# Antibody mutations at the surface of a HicB-like antitoxin

The target is a bacterial protein containing a HicB-like antitoxin domain. Its binding site combines a set of strands, their neighbouring loops and a helix with both hydrophobic and acidic side chains.

Target sequence: MEQGQIAFTAVYLKSESGYIGFVEELPGVNSSGRTLEEARATLQKLAAVVFDEERRESEELIAGKEVVRESFRVPIPRG

Starting antibody Fv, heavy and light variable domains: VH: EVQLQQSGAELVRPGALVKLSCKASGFNIGTELMHWVKQRPEQGLEWIGWILFSIDLEIYDPRFRGKASITADTSSNTAYLQLSSLTSEDAAVYYCATQDLNPRKYQMYWGQGTTLTVSA VL: DIQMTQSPSSLFASLGGKVTITCKASQDIRNLLAWFQHKPGKGPRLLIHYASKLAPGIPSRFSGSGSGRDYSFSISNLEPEDIATYYCLQQFSFSTFGGGTKLEIK

In silico complex, binder last:
């Protein structure tokens, strides 16, 4: 994972008016567009803001505290 | 003490343009979704769209594209709904609402509504 | 586009009783459904979000359930202040309100 990036899965569903784009891991992060390109662009912008806000809140929680940071990866079970 | 104060009632003529306002206090509107919702007499609530000003993003229900324009002014902490080419179908009460971006927190605050009357 | 069918359109109930309102979506909305109370002259009030989670400050006599396309909302121990119109709202594709349910209490 590169600096300042988080990997998620975007899903784009065809709809009557175009496409519904959402983050599979957190579907409350969603958008809609008339084209796949519009839905993708909107979802990317929205997701970046949502997750940056979450990260900033976490930084406030730990501000001035001694912490350990690490990257870790979790295998996703195939059901 | 988050509050949304909407502008007063409007009486306008058909074909005109109107701009309704929604002033926020107790938070900064730049990082919240600002919704607009329409309610006609004897009809339910209709979602118009929202703006997220911090990234210049607006989303509209297809039925309101070309009719409604949502903007914001962060220096005055105010969101706006502009309605064009007014007809009797636009006469309604209009609400603004905030929504927290974090889907897990899901906080919403609503304005008191603005009545729009369209008459000759 | 997602259609929301809310039932019933109106209800009569007794103080202390229980009522249930349903919303059916035209497609799976991933539990992205909220319930609102609306009284004349006031803005709507959020009661439930994510199908079943109570909003801050909302009494536990309000509840929500469901998944996929089918969602329910209940009020138990009805009080006079519960006289209102209730709406579901989906937020998976744009936002769509249900048609509303007008609750009257005898």
């Amino acid at each position: 994972m590169e600096q300042g990036q988080i990997a998620f899965t975007a899903v784009y569903l065809k709809s009557e008016s175009g496409y519904i784009g959402f983050v599979e891991e957190l579907p409350g992060v969603n958008s809609s567009g008339r084209t796949l390109e519009e839905a993708r662009a909107t979802l990317q912008k929205l997701a970046a803001v949502v997750f940056d806000e979450e990260r900033r809140e976490s930084e406030e929680l730990i501000a001035g505290k001694e912490v350990v940071r690490e990257s870790f990866r979790v295998p996703i079970p195939r059901g | 003490e988050v509050q949304l104060q909407q502008s007063g009632a409007e009486l306008v003529r058909p074909g005109a343009l109107v701009k309704l306002s929604c002033k926020a206090s107790g938070f900064n509107i730049g990082t919240e979704l600002m919704h607009w919702v329409k309610q006609r007499p004897e009809q339910g609530l209709e979602w118009i769209g929202w703006i997220l000003f911090s990234i210049d993003l607006e989303i509209y229900d297809p039925r309101f594209r070309g009719k409604a324009s949502i903007t914001a002014d962060t220096s005055s902490n105010t969101a706006y709904l502009q309605l064009s080419s007014l007809t009797s179908e636009d006469a309604a009460v209009y609400y603004c609402a905030t929504q927290d971006l974090n889907p897990r927190k899901y906080q919403m605050y609503w304005g008191q509504g603005t009545t729009l009357t369209v008459s000759a | 586009d997602i259609q929301m069918t809310q039932s019933p359109s109106s209800l009569f109930a007794s103080l202390g009783g229980k009522v249930t309102i349903t919303c059916k979506a035209s497609q799976d909305i991933r539990n992205l459904l909220a319930w609102f109370q609306h009284k004349p002259g006031k803005g709507p009030r959020l009661l439930i979000h994510y199908a079943s989670k109570l909003a801050p400050g909302i009494p536990s006599r309000f509840s929500g359930s469901g998944s996929g396309r089918d969602y329910s909302f209940s009020i138990s121990n009805l009080e006079p202040e519960d006289i209102a119109t209730y709406y579901c709202l989906q937020q998976f594709s744009f936002s769509t309100f249900g048609g509303g349910t007008k609750l009257e209490i005898k």

Numbering runs sequentially along each chain. All structures and outcomes here come from prediction, not from laboratory measurement. Each design is made from, and compared with, the best so far, called the reference.

At the start, heavy-chain CDR-H2 and CDR-H3 meet the target helix at Thr42, Lys45, Val49, Glu54 and Glu57. Light-chain CDR-L3 lies against strand residues Ile20, Phe22, Asn30 and Ser32, and both chains reach the loop at Pro27 and Gly28.

## The helix and the neighbouring loop

Design 1 combines heavy-chain Leu57Arg and Pro103Ala. The leucine packs on target Thr42, and the proline on Leu26, Gly28 and Val29. Predicted affinity is much lower. No reliable pose emerges, so any explanation is tentative: arginine brings charge near target Lys45, while alanine offers less packing surface.

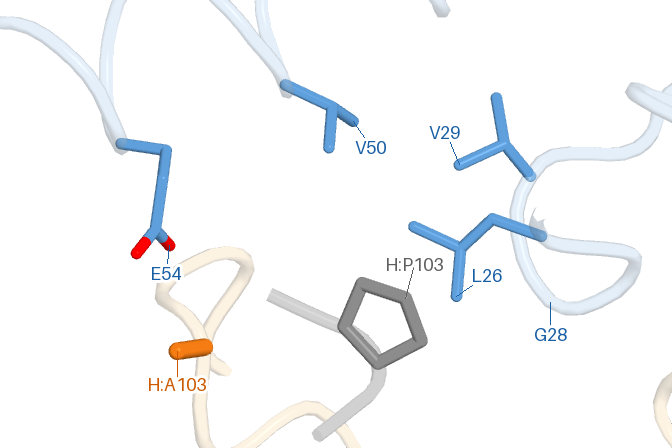
Heavy-chain Pro103Ala, laid onto the reference pose near target Leu26, Gly28 and Val29, with the old side chain gray, the new orange and the target blue. Only one of the repeated predictions is pictured each time, with dashes for its possible hydrogen bonds; only those that persist from model to model count as bonds in the text.

Design 2 makes heavy-chain Asn102Pro with light-chain Leu32Ile and Phe94Leu. The original residues respectively hydrogen-bond to target Glu54, pack on Pro27 and Gly28, and pack on Ser32. The predicted effect is negative. Pro102 rests on Gly28 and Val29, Ile32 keeps only Gly28, and Leu94 stays on Ser32. Proline cannot donate a hydrogen bond, which may account for part of the loss.

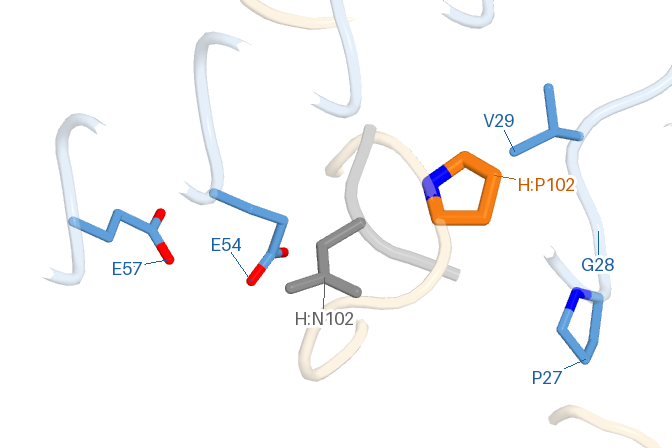
Heavy-chain Asn102Pro beside target Gly28, Val29 and Glu54.

In design 3, heavy-chain Lys105Arg replaces a lysine paired with target Glu57, and light-chain Leu32Asn replaces the leucine on Pro27 and Gly28. This design is expected to be a stronger binder and becomes the reference. Arg105 forms salt bridges with Glu53, Glu54 and Glu57, plausibly because its broad guanidinium group can span neighbouring carboxylates. Asn32 hydrogen-bonds to target Asn30, and heavy-chain Leu101 gains packing on Leu46 and Val49. Either mutation could supply the benefit.

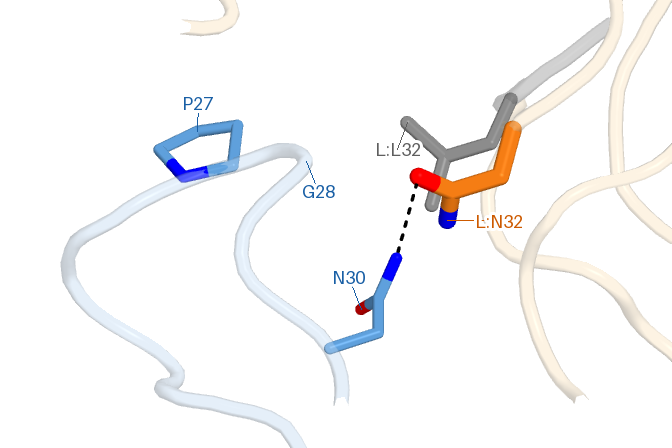
Light-chain Leu32Asn with target Pro27, Gly28 and Asn30.

## The light chain along the strands

Design 4 introduces light-chain Arg30Thr and Phe94Thr. In the reference, Arg30 lies on target Phe22, while Phe94 packs on Ser32 and makes a backbone hydrogen bond with it. The pair is expected to hurt. Thr30 has no persistent contact and Thr94 only grazes Ser32, suggesting that threonine is too short at one or both positions.

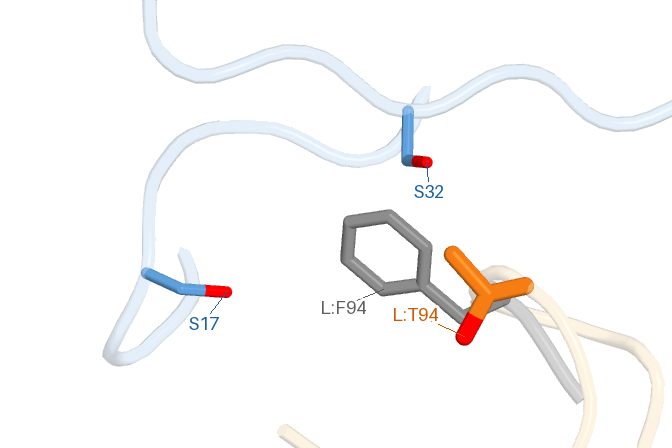
Light-chain Phe94Thr near target Ser17 and Ser32.

Light-chain Asn32Gln and Phe94Ile, in design 5, alter the partners of target Asn30 and Ser32 respectively. The result is a poorer predicted binder. Gln32 preserves the hydrogen bond, but Ile94 loses the backbone bond and most of the packing. A branched aliphatic side chain may fit this surface less well than a flat ring.

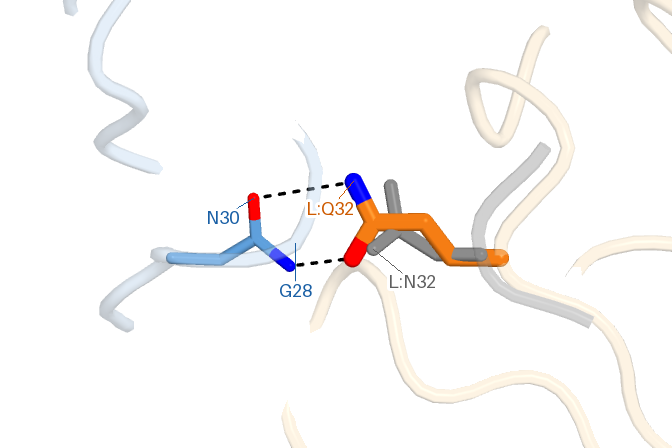
Light-chain Asn32Gln beside target Gly28 and Asn30.

Design 6 changes the same partners of target Asn30 and Ser32 through light-chain Asn32Arg and Phe94Tyr. Predicted affinity falls sharply. Tyr94 keeps both interactions with Ser32, whereas Arg32 loses the hydrogen bond and merely brushes the target from Pro27 to Asn30. The long, charged arginine is therefore the likelier cause.

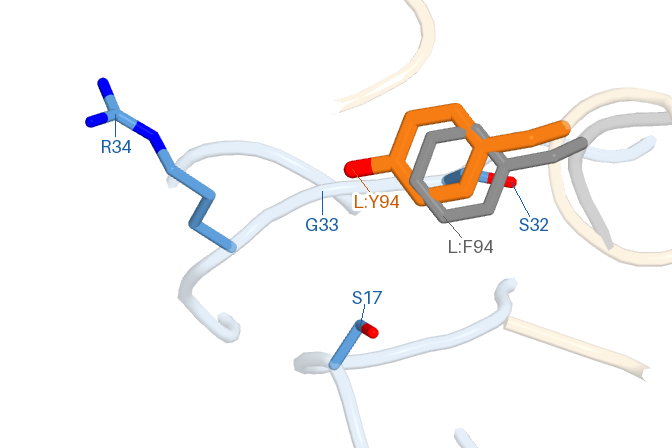
Light-chain Phe94Tyr with target Ser17, Ser32, Gly33 and Arg34.

Design 7 pairs heavy-chain Arg105Lys, at the residue bridging the helix glutamates, with light-chain Asn32Gln, opposite target Asn30. It is expected to be a weaker binder. Lys105 reaches only Glu57, while Gln32 retains its hydrogen bond and adds packing on Gly28. Reduced charge pairing is a plausible reason, although glutamine, also present in design 5, may carry its own cost.

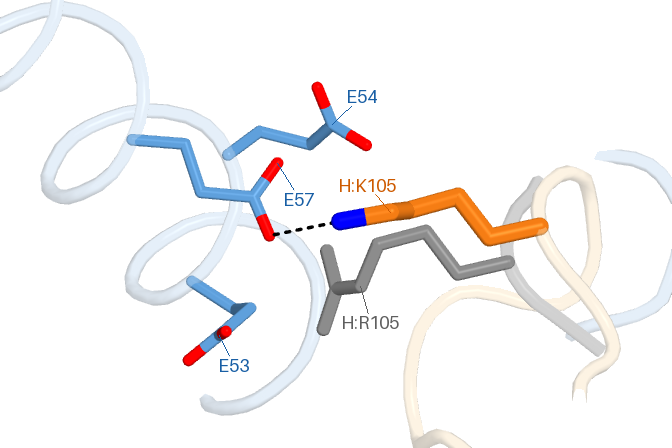
Heavy-chain Arg105Lys facing target Glu53, Glu54 and Glu57.

Design 8 carries light-chain Arg30Met, Phe92Ile and Ser93Ile. Arg30 touches target Phe22, Ser93 touches Ile20, and Phe92 covers Leu13, Ile20, Phe22 and Asn30. The predicted effect is strongly negative. Met30 packs on Leu13 and Phe22, and Ile93 shifts to Ser31 with a backbone bond to Asn30. Ile92 holds only Ile20 and Asn30, so the new contacts seem a poor substitute for one ring spanning the hydrophobic patch.

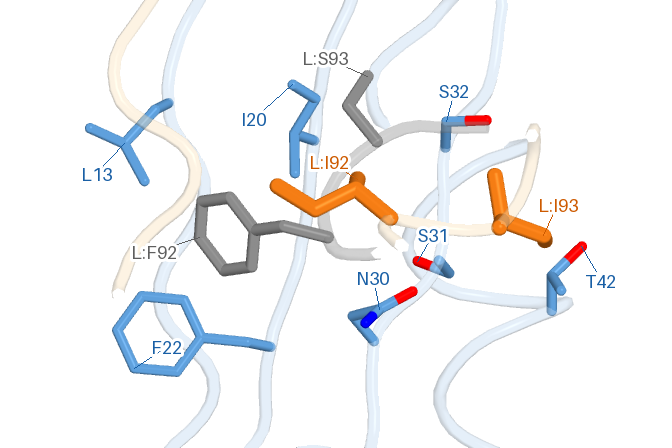
Light-chain Phe92Ile and Ser93Ile over target Leu13, Ile20, Phe22, Asn30 and Ser31.

In design 9, light-chain Tyr50Asn changes a residue at the fringe of target Pro27 and Gly28, and light-chain Phe92Asp changes the ring on the hydrophobic patch. This is a far poorer predicted binder, and its placement on the target is uncertain. Burying a carboxylate against Leu13, Ile20 and Phe22 would be costly, making Asp92 the main suspect.

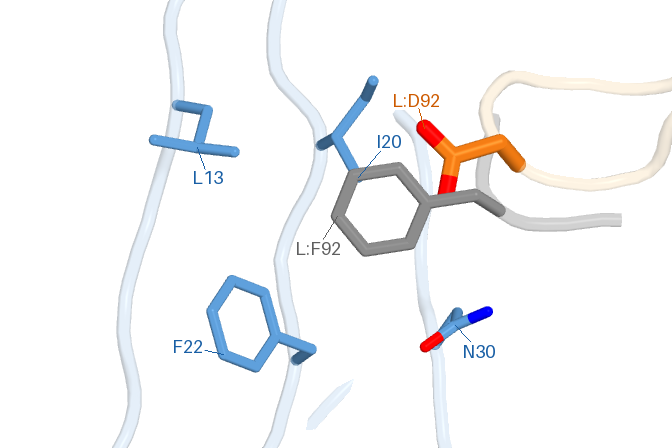
Light-chain Phe92Asp with target Leu13, Ile20, Phe22 and Asn30.

## CDR-H2 and the CDR3 loops

Design 10 brings together heavy-chain Leu52Tyr and Ile55Phe with light-chain Phe92Pro. Leu52 grazes target Leu46, Ile55 packs on Lys45 and Val49, and Phe92 covers the strand patch. These mutations are expected to hurt greatly, and no dependable pose is found. Proline removes the ring and constrains the CDR-L3 backbone, though the larger heavy-chain residues could also crowd the helix.

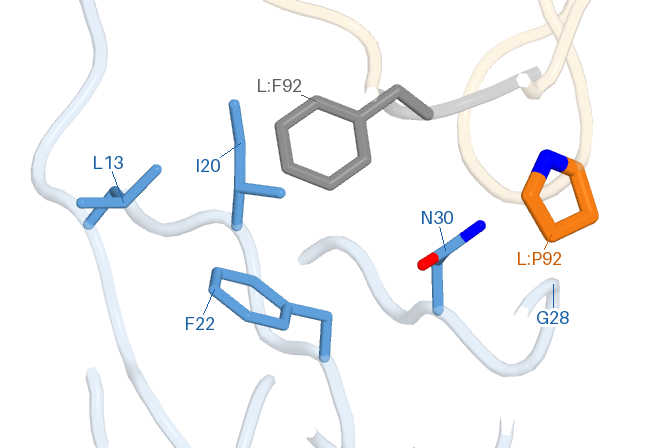
Light-chain Phe92Pro, laid onto the reference pose near target Leu13, Ile20 and Phe22.

Design 11 combines heavy-chain Ile55Glu with light-chain Tyr50Val and Ser93Thr. The old residues sit respectively on target Lys45 and Val49, at the edge of Pro27 and Gly28, and on Ile20. Predicted affinity is far lower. Glu55 makes a backbone hydrogen bond with Lys45 but no salt bridge, probably leaving its charge poorly compensated beside Val49. Val50 of the light chain loses contact, and heavy-chain Leu101 loses some helix packing. Thr93 keeps Ile20 and adds a hydrogen bond to Ser32, evidently without offsetting these losses.

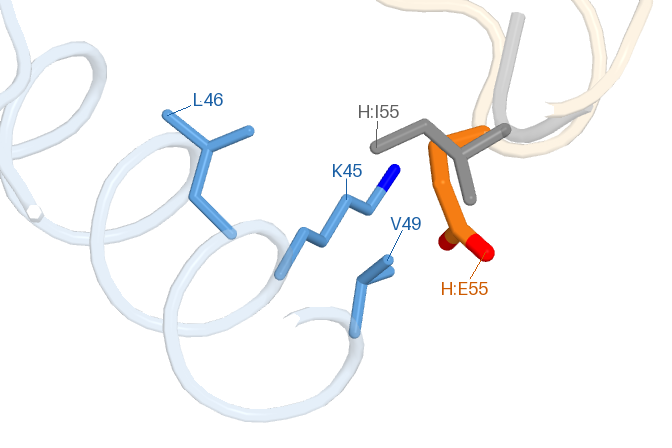
Heavy-chain Ile55Glu against target Lys45, Leu46 and Val49.

Heavy-chain Arg105Tyr and light-chain Gln91Ile make up design 12. The arginine pairs with the helix glutamates, and the glutamine has a backbone hydrogen bond with target Asn30. A weaker binder is expected. Tyr105 only packs on Glu57, being uncharged, and Ile91 scarcely reaches Asn30. Either lost polar interaction could explain the decline.

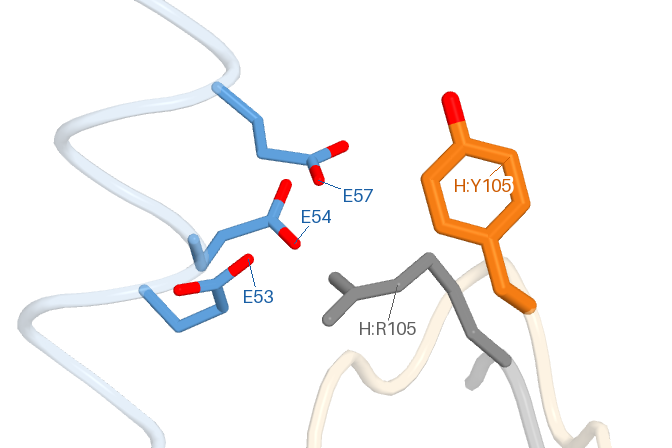
Heavy-chain Arg105Tyr beside target Glu53, Glu54 and Glu57.

Design 13 joins heavy-chain Gly30Arg, at a position with no stable target contact, to light-chain Phe94Tyr, on target Ser32. The predicted effect is positive, and both mutations enter the reference. The contacts do not explain the gain: the new arginine makes no lasting contact, and Tyr94 interacts as phenylalanine does. The outcome does support light-chain Arg32 as the problem in design 6.

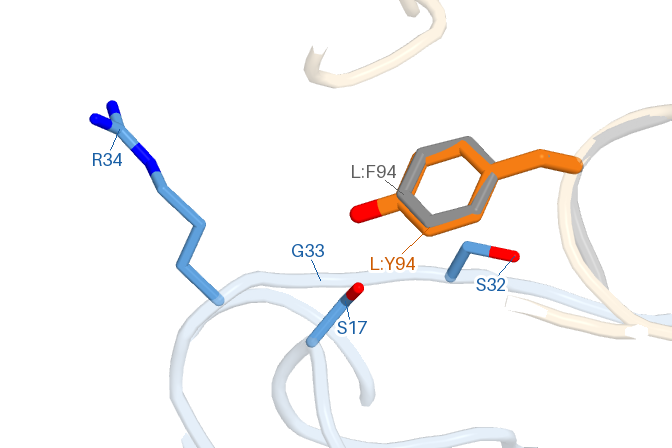
Light-chain Phe94Tyr near target Ser17, Ser32 and Arg34.

Design 14 makes heavy-chain Pro103Leu and light-chain Ser93Gly. Here the proline packs on target Pro27, Gly28, Val29 and Val50, and the serine on Ile20. Predicted affinity is essentially unchanged, and the reference stays. Leu103 keeps only Val50, Gly93 skims Ile20 and Ser32, and heavy-chain Asn102 switches its hydrogen bond from Glu54 to Glu57. The lost packing appears dispensable or compensated.

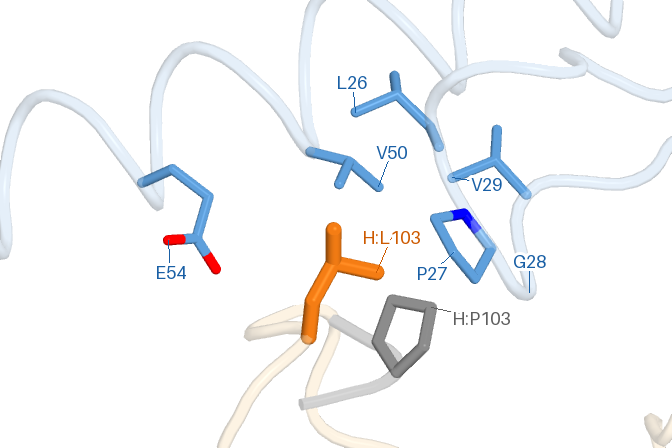
Heavy-chain Pro103Leu among target Pro27, Gly28, Val29 and Val50.

Design 15 repeats heavy-chain Pro103Leu and light-chain Ser93Gly and adds light-chain Gln91Thr, at the residue with a backbone bond to target Asn30. It is a better predicted binder and becomes the reference with all three mutations. Thr91 keeps that bond, Leu103 packs on Gly28 and Val50, and heavy-chain Leu57 and Ile59 settle on Thr42. Comparison with design 14 credits Gln91Thr, at least in this background. A small polar side chain may let the loops seat better while preserving the bond that isoleucine loses.

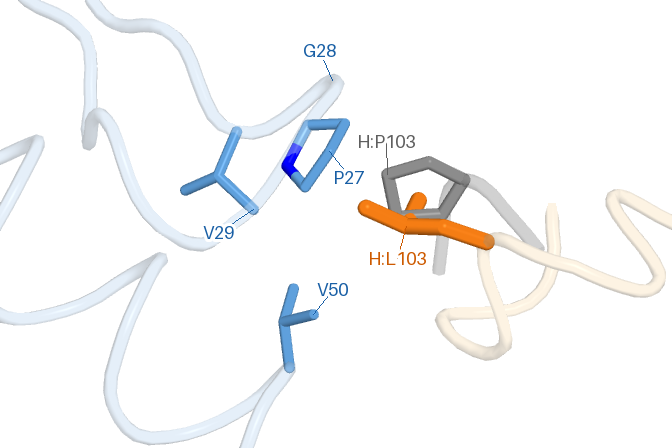
Heavy-chain Pro103Leu with target Gly28, Val29 and Val50.

## Side chains across the helix and strands

In design 16, heavy-chain Ile59Ala shortens a residue on target Thr42. Light-chain Tyr94Gly removes a ring that now packs on Ser17 and Ser32, at a position with a backbone bond to Ser32. The combination is expected to hurt. Ala59 loses contact, and Gly94 hardly meets Ser32. Although glycine retains a backbone, the bond disappears, suggesting that the ring helps position it.

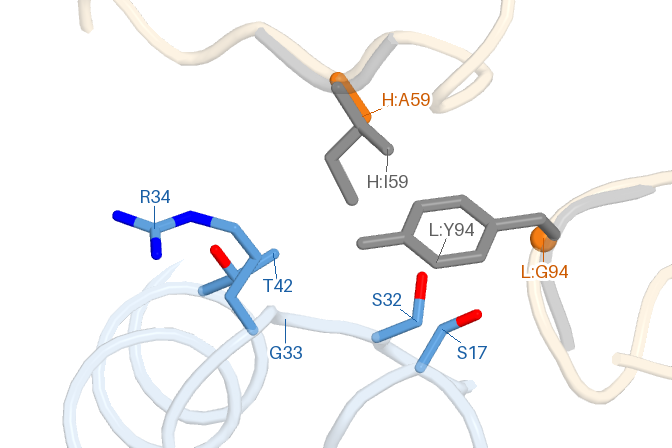
Light-chain Tyr94Gly and heavy-chain Ile59Ala near target Ser17, Ser32 and Thr42.

Design 17 introduces heavy-chain Leu101Trp and Arg104Asn. The leucine packs on target Val49 and Glu53, and the arginine forms a salt bridge with Glu54. It is expected to be a much weaker binder. Trp101 covers Leu46, Val49 and Val50, but Asn104 makes only a glancing contact with Glu54. The missing salt bridge is a likely cause, though tryptophan's bulk may also displace CDR-H2, which loses contacts with Thr42 and Lys45.

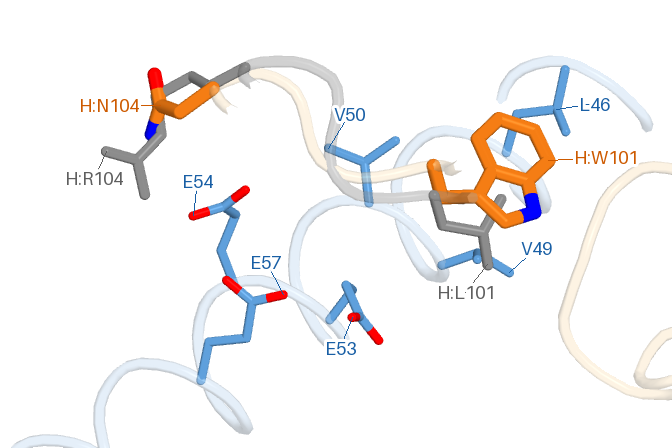
Heavy-chain Leu101Trp and Arg104Asn along target Leu46, Val49, Val50, Glu53 and Glu54.

Design 18 makes light-chain Arg30Lys and Phe92His, at the residue on target Phe22 and the ring covering the strand patch. Predicted affinity is lower. Lys30 stays on Phe22. His92 keeps Ile20 and Phe22 and hydrogen-bonds to Asn30, but loses Leu13, while light-chain Thr91 loses its backbone bond. A smaller, more polar ring seems to fill this patch less well.

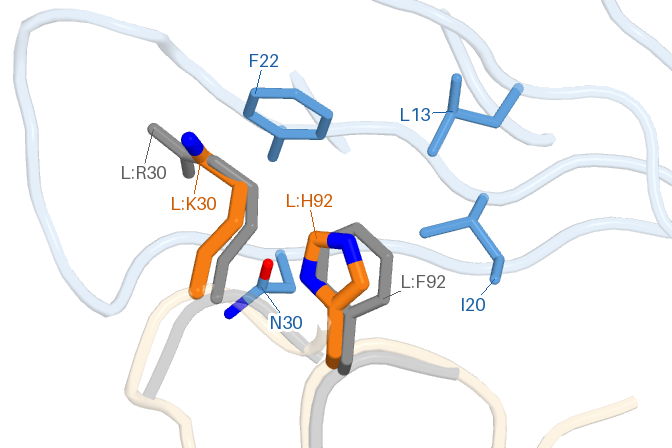
Light-chain Phe92His and Arg30Lys over target Leu13, Ile20, Phe22 and Asn30.

## What the target asks of a binder

The best overall is design 15, a far better predicted binder than the start, with a confidently modelled interface. It carries heavy-chain Gly30Arg, Pro103Leu and Lys105Arg, and light-chain Leu32Asn, Gln91Thr, Ser93Gly and Phe94Tyr.

Final sequence: VH: EVQLQQSGAELVRPGALVKLSCKASGFNIRTELMHWVKQRPEQGLEWIGWILFSIDLEIYDPRFRGKASITADTSSNTAYLQLSSLTSEDAAVYYCATQDLNLRRYQMYWGQGTTLTVSA VL: DIQMTQSPSSLFASLGGKVTITCKASQDIRNNLAWFQHKPGKGPRLLIHYASKLAPGIPSRFSGSGSGRDYSFSISNLEPEDIATYYCLQTFGYSTFGGGTKLEIK

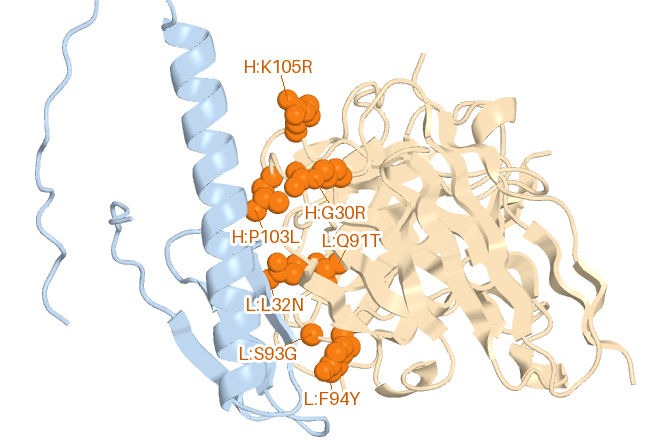
The final complex, with the target pale blue, the binder pale orange and side chains that differ from the start as orange spheres.

On the strands, the predictions favor phenylalanine at light-chain 92 to cover target Leu13, Ile20 and Phe22, with light-chain Arg30 alongside. They favor an aromatic ring at light-chain 94 against Ser32, and compact polar residues, light-chain Asn32 and Thr91, at target Asn30.

On the helix, they favor aliphatic residues at heavy-chain 55, 57, 59, 101 and 103 along target Thr42, Lys45, Val49 and Val50. The acidic end suits arginines at heavy-chain 104 and 105, which finally pair with Glu54 and Glu57, and a hydrogen-bond donor at heavy-chain 102.

Because mutations come in combinations, most individual preferences remain inferences. The predictions nevertheless argue against putting charge on the hydrophobic contacts, replacing the CDR-L3 rings with smaller residues, lengthening light-chain residue 32, or removing the positive charges that face the glutamates.